Mutations in a minibinder modelled against RNA polymerase subunit sigma-70

The starting design was an 83-residue helical minibinder that lay against RNA polymerase subunit sigma-70 mainly through its fourth helix. All structures and binding effects were computed rather than measured, and may be mistaken.

Target sequence: MRAKEYFEGIRAEVVKTDRAREMLERMKAREGAKAQSYQAGGGSGDVSDPMDSISRRIDFEGRLKKRIADAEEAIDEACEVLYGADGRGGLAKLKGTRYADAICMGYLQAQPWSEIAEIMQGSVRWCHALCDVGFAYIDEVGWAHVKSA

Starting binder sequence: MSLKERVAIFLHNAGYTPPPEYGELSIEELRAIAKKDYEEAKKLIEEVGDDKKLKKALENMARFFGFRFDFLDRQIKKRARRK

In silico complex, binder last:
Amino acid sequence: MRAKEYFEGIRAEVVKTDRAREMLERMKAREGAKAQSYQAGGGSGDVSDPMDSISRRIDFEGRLKKRIADAEEAIDEACEVLYGADGRGGLAKLKGTRYADAICMGYLQAQPWSEIAEIMQGSVRWCHALCDVGFAYIDEVGWAHVKSA
Amino acid sequence: MSLKERVAIFLHNAGYTPPPEYGELSIEELRAIAKKDYEEAKKLIEEVGDDKKLKKALENMARFFGFRFDFLDRQIKKRARRK
């Protein structure tokens, strides 16, 4: 698989994971608010509706948590390519930290490119070029070489 | 040194950590550096106040160092579980 396609896939998973976390937080907020409202309202005795709703939330919540955990593993594998399992290897060691950092911010964190450009004190075009150089390096030397560094 | 100069130096250094320095540090030392840089970014965010562009850059650097800390922390914990 070409490096650019791989990291574009990682970026897509990052976006999905962020959305899943937002959905999970909204579900927790609704569950807490419902419990407070139920206490404050003091009279609703429809146990089957609250129990059914809570059960459906727990099941969906479990699926969201699994999706988040699976995505985190994929992101960690991508991070190992960039920085190595010890944080002192990978693309950062072999080619240079600026290439790894640009890919990390743009693809593993999905930060807006204009904001990455501010951090790296360059243009958006230059940030894309850094990523493309890093991708080309991985394609040239091979995944096994980058991962073992 | 002015606050603006401190922030400029911080942002410059955060994007260009040398590879040899990485090779000499343990994973625990790298995690500690990420935490220190995260905390410094958070401190600078509070000090900067009303400069929206500079504050946003610092917030994004805090996200970057937080991400590095979390990755390194997970790697350390994976090694501990293998024992």

On that helix, Phe64, Phe67 and Phe71 covered a target surface including Ile75, Cys79, Cys104 and Met105, while Lys56, Arg74 and Arg79 paired with target carboxylates. Binder Tyr22 and Leu25 met the target loop at Arg88. Each mutant was made from, and compared with, the best design so far, termed the incumbent.

Mutant 1. The predicted affinity conferred by lysine 56 to alanine and arginine 68 to methionine trailed that of the incumbent. Met68 packed against target Tyr83, which the arginine had only grazed, but Ala56 gave up the salt bridge to target Glu115. Losing that charge pair may have outweighed the added packing.

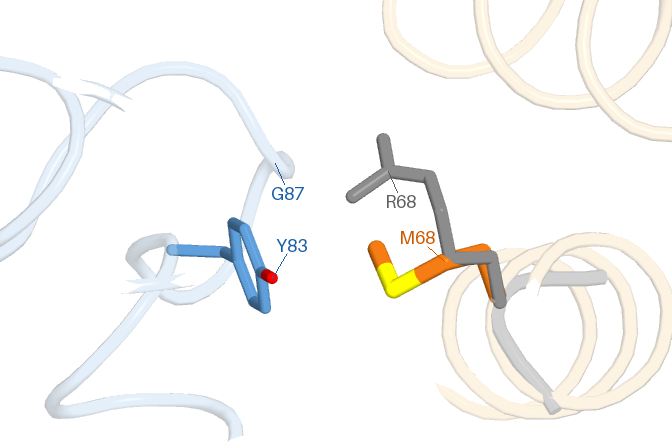
Arginine 68 to methionine beside target Tyr83 and Gly87, with the old side chain gray, the new one orange and target residues blue. In every panel, a dashed line is a polar contact in that particular model; the text goes by what most predictions agree on, which may be fewer bonds.

Mutant 2. Lysine 53 to arginine with arginine 63 to lysine was flagged as probably neutral for predicted affinity. Arg53 added a salt bridge to target Glu118, whereas Lys63 kept only its backbone hydrogen bond to target Gln109 and left Gln111. Gain and loss may have cancelled, and the incumbent stayed.

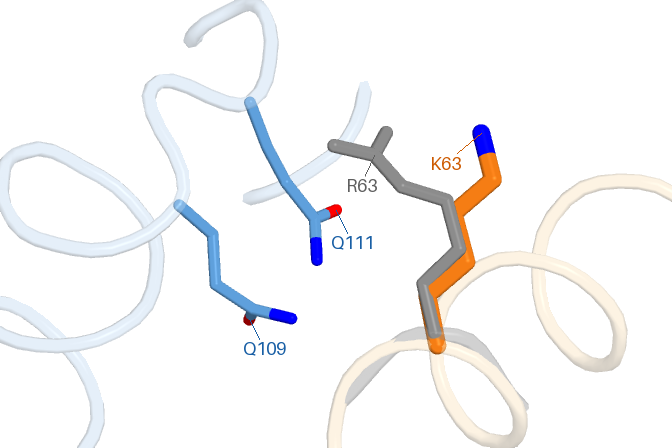
Arginine 63 to lysine beside target Gln109 and Gln111.

Mutant 3. Following leucine 25 to glutamate and glutamine 75 to asparagine, the binder was expected to bind far less tightly. Glu25 gained a salt bridge to target Arg88, and the shorter Asn75 exchanged a hydrogen bond with target Glu80 for one to the Ala85 backbone. Binder Tyr16 and Asn60 lost contacts with target Met120 and Ile119, respectively, suggesting an unfavorable shift in seating.

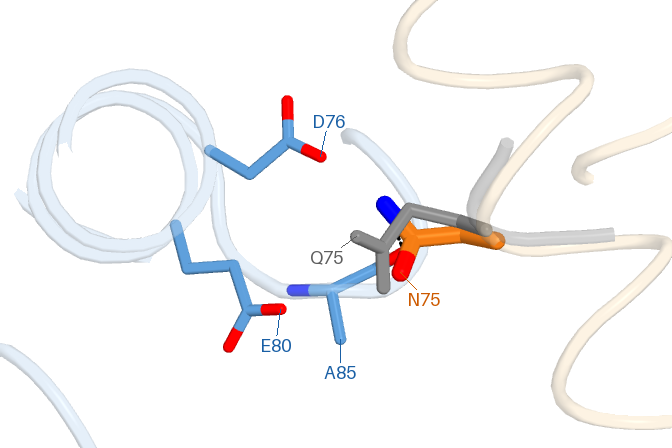
Glutamine 75 to asparagine beside target Asp76, Glu80 and Ala85.

Mutant 4. The modelled affinity conferred by asparagine 60 to isoleucine and phenylalanine 64 to leucine fell far below the incumbent's. Ile60 preserved the packing but could not hydrogen-bond to target Glu115. Leu64 kept target Cys104 while losing Asp101 and Met105. Either mutation, or their combination, could have been responsible.

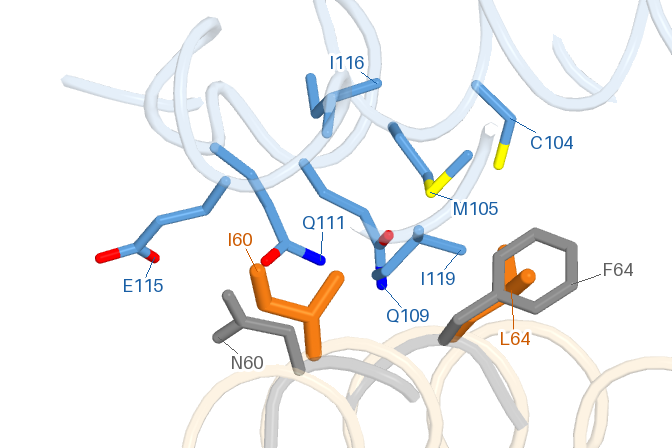
Asparagine 60 to isoleucine and phenylalanine 64 to leucine near target Cys104, Met105, Gln111, Glu115 and Ile119.

Mutant 5. Isoleucine 27 to leucine with methionine 61 to asparagine was flagged for a large predicted affinity loss. The original residues had rested on target Asp86 and Ile119, respectively, and the mutant could not be placed reliably. A short polar amide was plausibly a poor partner for the hydrophobic Ile119.

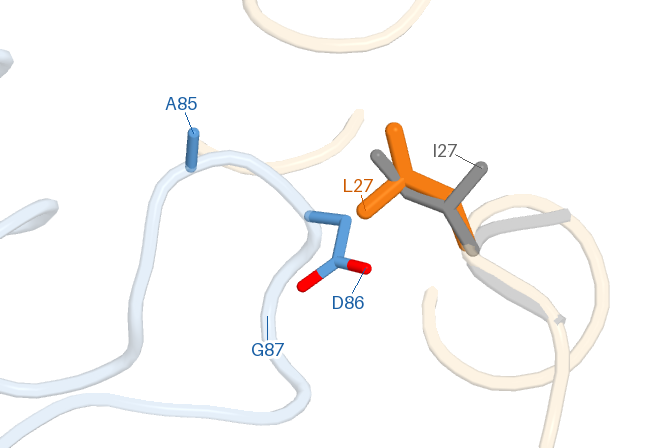
Isoleucine 27 to leucine beside target Ala85, Asp86 and Gly87.

Mutant 6. Following glycine 15 to threonine and phenylalanine 67 to leucine, the binder was predicted to bind more tightly, and it became the incumbent. Thr15 lightly brushed a wider area than glycine had, extending to target Met120. Leu67 retained target Ile75, Cys104 and Gln109 but released Cys79 and Leu108. Binder Ala8 gained a backbone hydrogen bond to target Gln121, so the first helix may have settled more favorably.

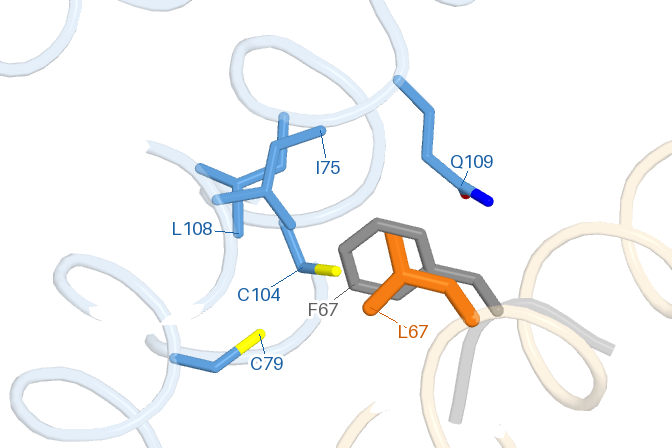
Phenylalanine 67 to leucine among target Ile75, Cys79, Cys104, Leu108 and Gln109.

Mutant 7. The computed affinity conferred by proline 19 to glycine and phenylalanine 64 to leucine exceeded the incumbent's, and both mutations were carried forward. Unlike in mutant 4, Leu64 kept target Asp101, Cys104 and Met105, so its fit apparently depended on context. Gly19 approached target Ala92, Lys93 and Gly96, where proline had made no steady contact. Its flexibility may have helped binder Tyr22 reach target Ala92.

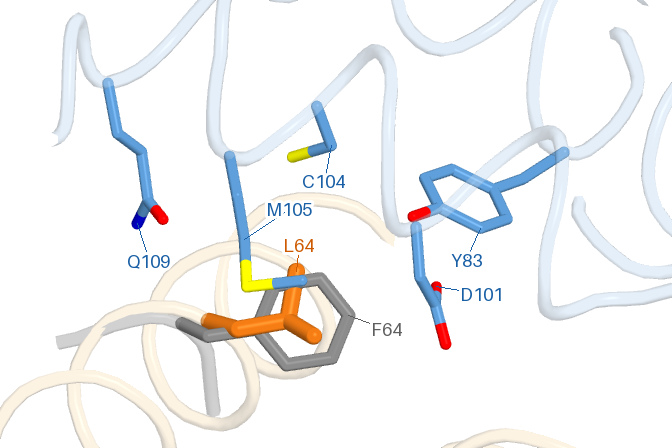
Phenylalanine 64 to leucine beside target Asp101, Cys104 and Met105.

Mutant 8. Phenylalanine 71 to proline with leucine 72 to phenylalanine was flagged for a steep drop in predicted affinity. Phe71 had covered target Asp76, Cys79, Glu80 and Tyr83, and Leu72 had lain on Gly87. No dependable complex emerged, perhaps because proline both removed the ring and disrupted the helix.

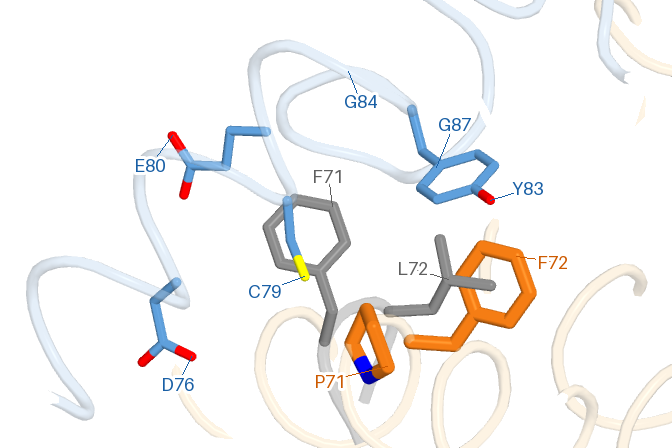
Phenylalanine 71 to proline and leucine 72 to phenylalanine near target Cys79, Glu80, Tyr83 and Gly87.

Mutant 9. Following arginine 68 to lysine and arginine 74 to histidine, tighter binding was expected, and this mutant replaced the incumbent. Lys68 preserved the packing on target Tyr83 and the salt bridge to Asp101 that arginine had by then acquired. His74 lost the salt bridge to target Asp76. These contacts did not explain the gain.

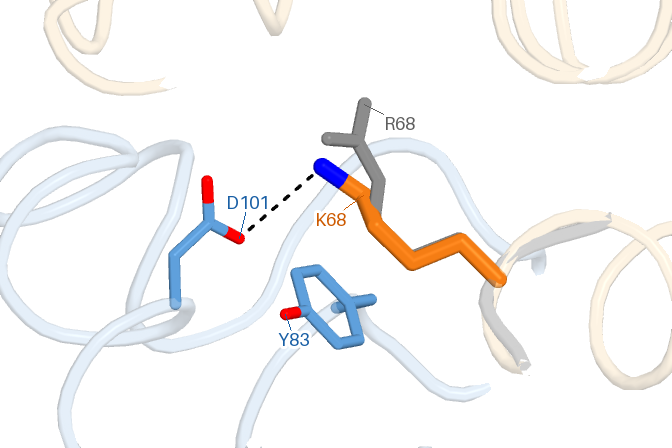
Arginine 68 to lysine beside target Tyr83 and Asp101.

Mutant 10. The predicted affinity conferred by tyrosine 22 to arginine and phenylalanine 71 to tyrosine lagged far behind the incumbent's. Tyr22 had hydrogen-bonded to the target Gly87 backbone and packed against Arg88, Ala92, Lys93 and Thr97. Arg22 merely skimmed Ala92, possibly repelled by the basic neighbors, and binder Thr15 and Thr17 lost backbone bonds to target Thr97. Tyr71 bonded to the target Gly84 backbone but left Glu80 and Tyr83.

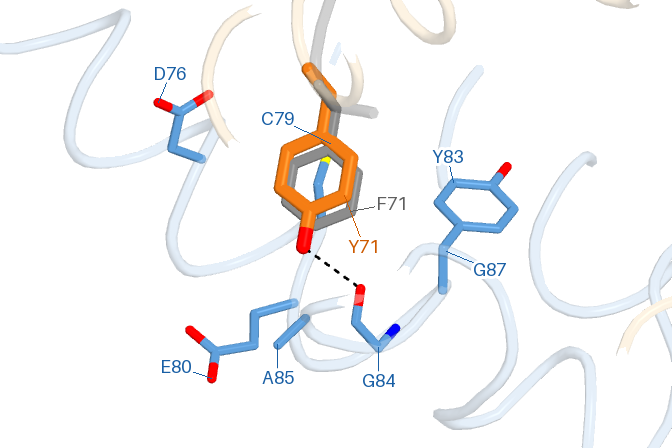
Phenylalanine 71 to tyrosine near target Cys79, Glu80, Tyr83 and Gly84.

Mutant 11. Tyrosine 16 to glutamine with phenylalanine 71 to tryptophan was flagged for a large loss of modelled affinity. Gln16 forfeited the tyrosine's packing on target Arg98 and Met120 and its hydrogen bonds to the Met120 backbone and Trp126. The bulkier Trp71 traded target Tyr83 for Asp76, and binder Lys78 lost its salt bridge to target Glu80. Both sites may have suffered.

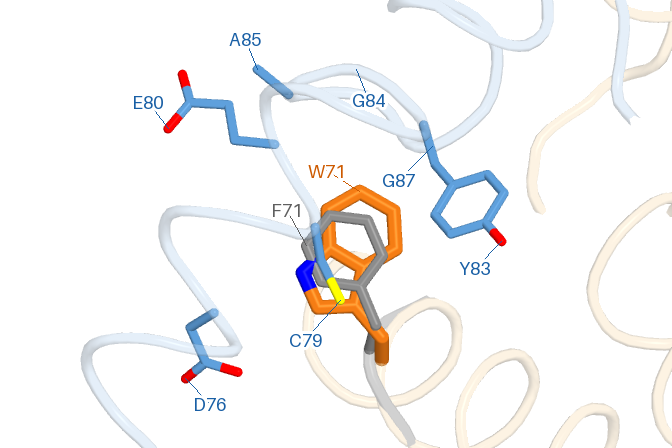
Phenylalanine 71 to tryptophan near target Asp76, Cys79, Glu80 and Tyr83.

Mutant 12. Following tyrosine 22 to phenylalanine and lysine 53 to arginine, much weaker binding was predicted. Lacking the hydroxyl, Phe22 lost the bond to target Gly87 and packed only on Arg88, while binder Thr15 and Thr17 again lost bonds to target Thr97. Arg53 still paired with target Glu118 and had appeared tolerated in mutant 2, making position 22 the likelier cause.

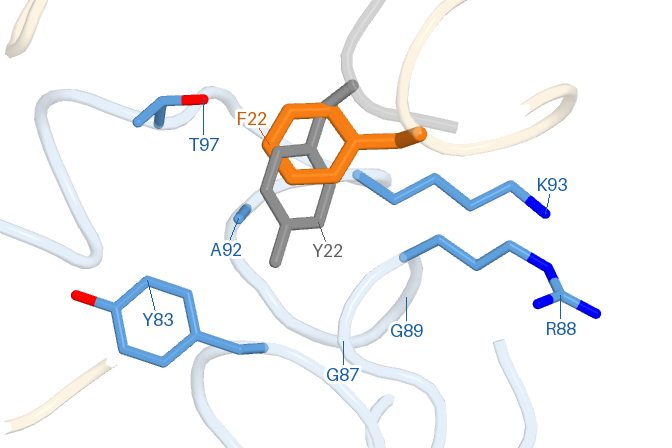
Tyrosine 22 to phenylalanine near target Gly87, Arg88, Ala92, Lys93 and Thr97.

Mutant 13. The computed affinity conferred by isoleucine 27 to leucine and phenylalanine 71 to tryptophan fell far short of the incumbent's. Leu27 kept target Gly87 and added Arg88, but Trp71 again left target Tyr83. Binder Tyr16 also lost its bond to target Trp126, so the larger ring may have displaced the binder.

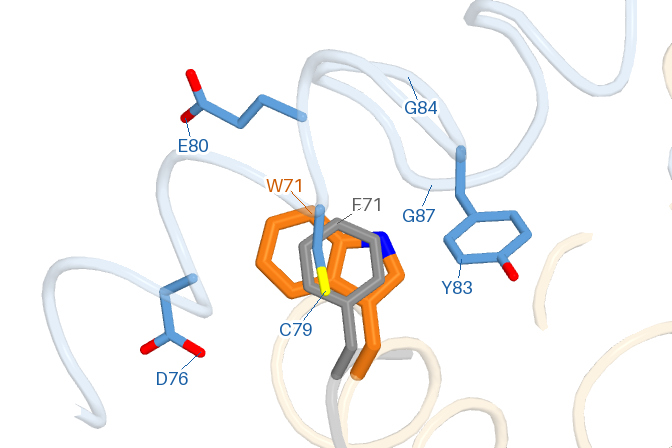
Phenylalanine 71 to tryptophan beside target Asp76, Cys79, Glu80 and Tyr83.

Mutant 14. Tyrosine 22 to phenylalanine with leucine 30 to lysine was flagged for a large predicted decline in affinity. Phe22 held target Ala92 and Lys93 but lost the Gly87 bond, and Lys30 moved from the like-charged target Arg88 to Gly87. Binder Thr15 and Thr17 lost their Thr97 bonds as before, suggesting that the hydroxyl helped position this region.

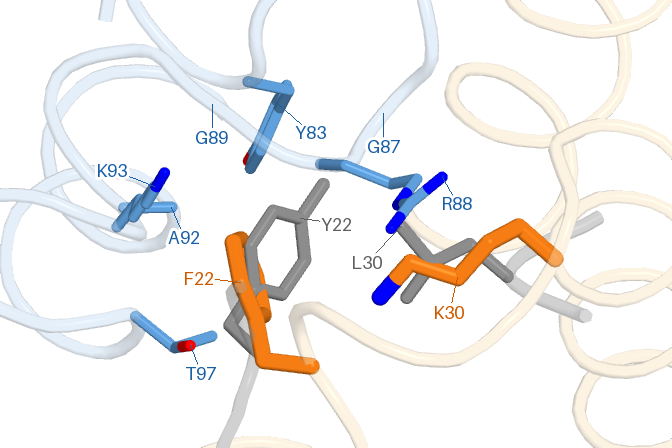
Tyrosine 22 to phenylalanine and leucine 30 to lysine near target Gly87, Arg88, Ala92 and Lys93.

Mutant 15. Following methionine 61 to proline and leucine 64 to valine, the binder was expected to bind far more weakly. The replaced residues had covered target Ile119 and the Asp101, Cys104 and Met105 patch, and the mutant's position was uncertain. Proline and beta-branched valine both suit helices poorly and may have distorted this one.

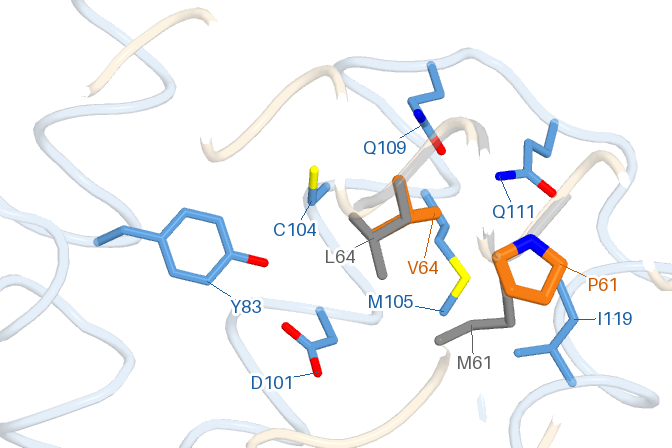
Methionine 61 to proline and leucine 64 to valine near target Asp101, Cys104, Met105 and Ile119.

Mutant 16. The predicted affinity conferred by tyrosine 22 to leucine and leucine 64 to lysine was far lower than the incumbent's. Leu22 only grazed target Arg88 and Thr97, and binder Tyr16 lost its bond to target Trp126. Lys64 formed a salt bridge with target Asp101 but left Cys104, and the new charge pair apparently could not offset these losses.

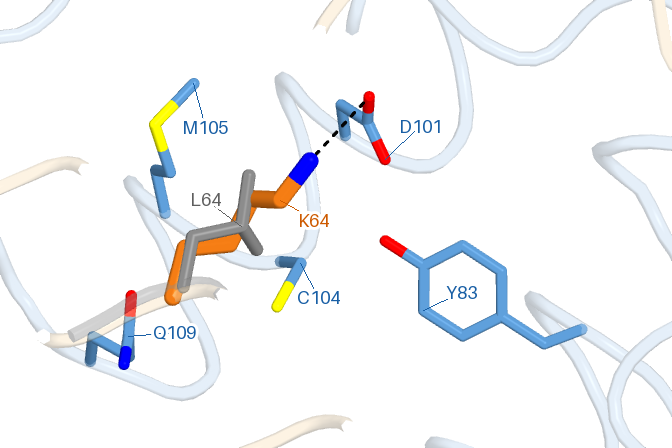
Leucine 64 to lysine beside target Asp101, Cys104 and Met105.

The best design was mutant 9, carrying Thr15, Gly19, Leu64, Leu67, Lys68 and His74. It was predicted to bind far better than the starting design, with a confidently modelled interface.

Final binder sequence: MSLKERVAIFLHNATYTPGPEYGELSIEELRAIAKKDYEEAKKLIEEVGDDKKLKKALENMARLFGLKFDFLDHQIKKRARRK

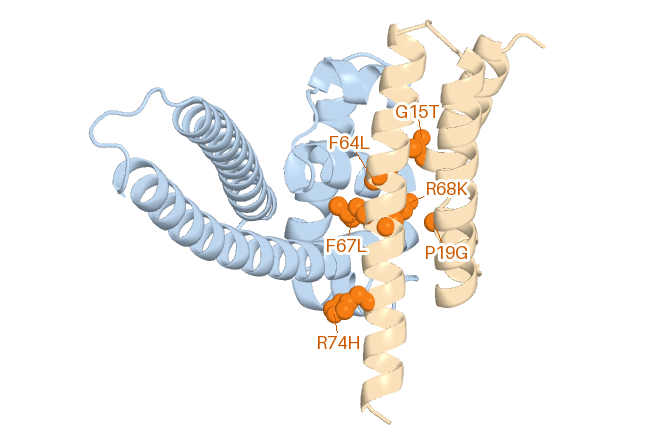
The whole final complex, with the target pale blue, the binder pale orange and side chains differing from the start as orange spheres.

Because mutations came in pairs, individual preferences remained inferences. The predictions favored a hydrophobic face on the binder's fourth helix, with Met61 on target Ile119, leucines 64 and 67 around target Cys104, and Phe71 against target Cys79 and Tyr83. Beside these, they favored basic residues at 53, 56 and 68 facing target Glu118, Glu115 and Asp101, and the polar Asn60 bonded to target Glu115. Tyrosines 16 and 22 supplied both ring packing and hydrogen bonds, the former near target Met120 and Trp126 and the latter at Gly87, while binder Thr15 and Thr17 held target Thr97 through their backbones. The predictions argued against replacing either tyrosine, enlarging residue 71, placing proline in the fourth helix, or trading hydrophobic packing for an extra salt bridge.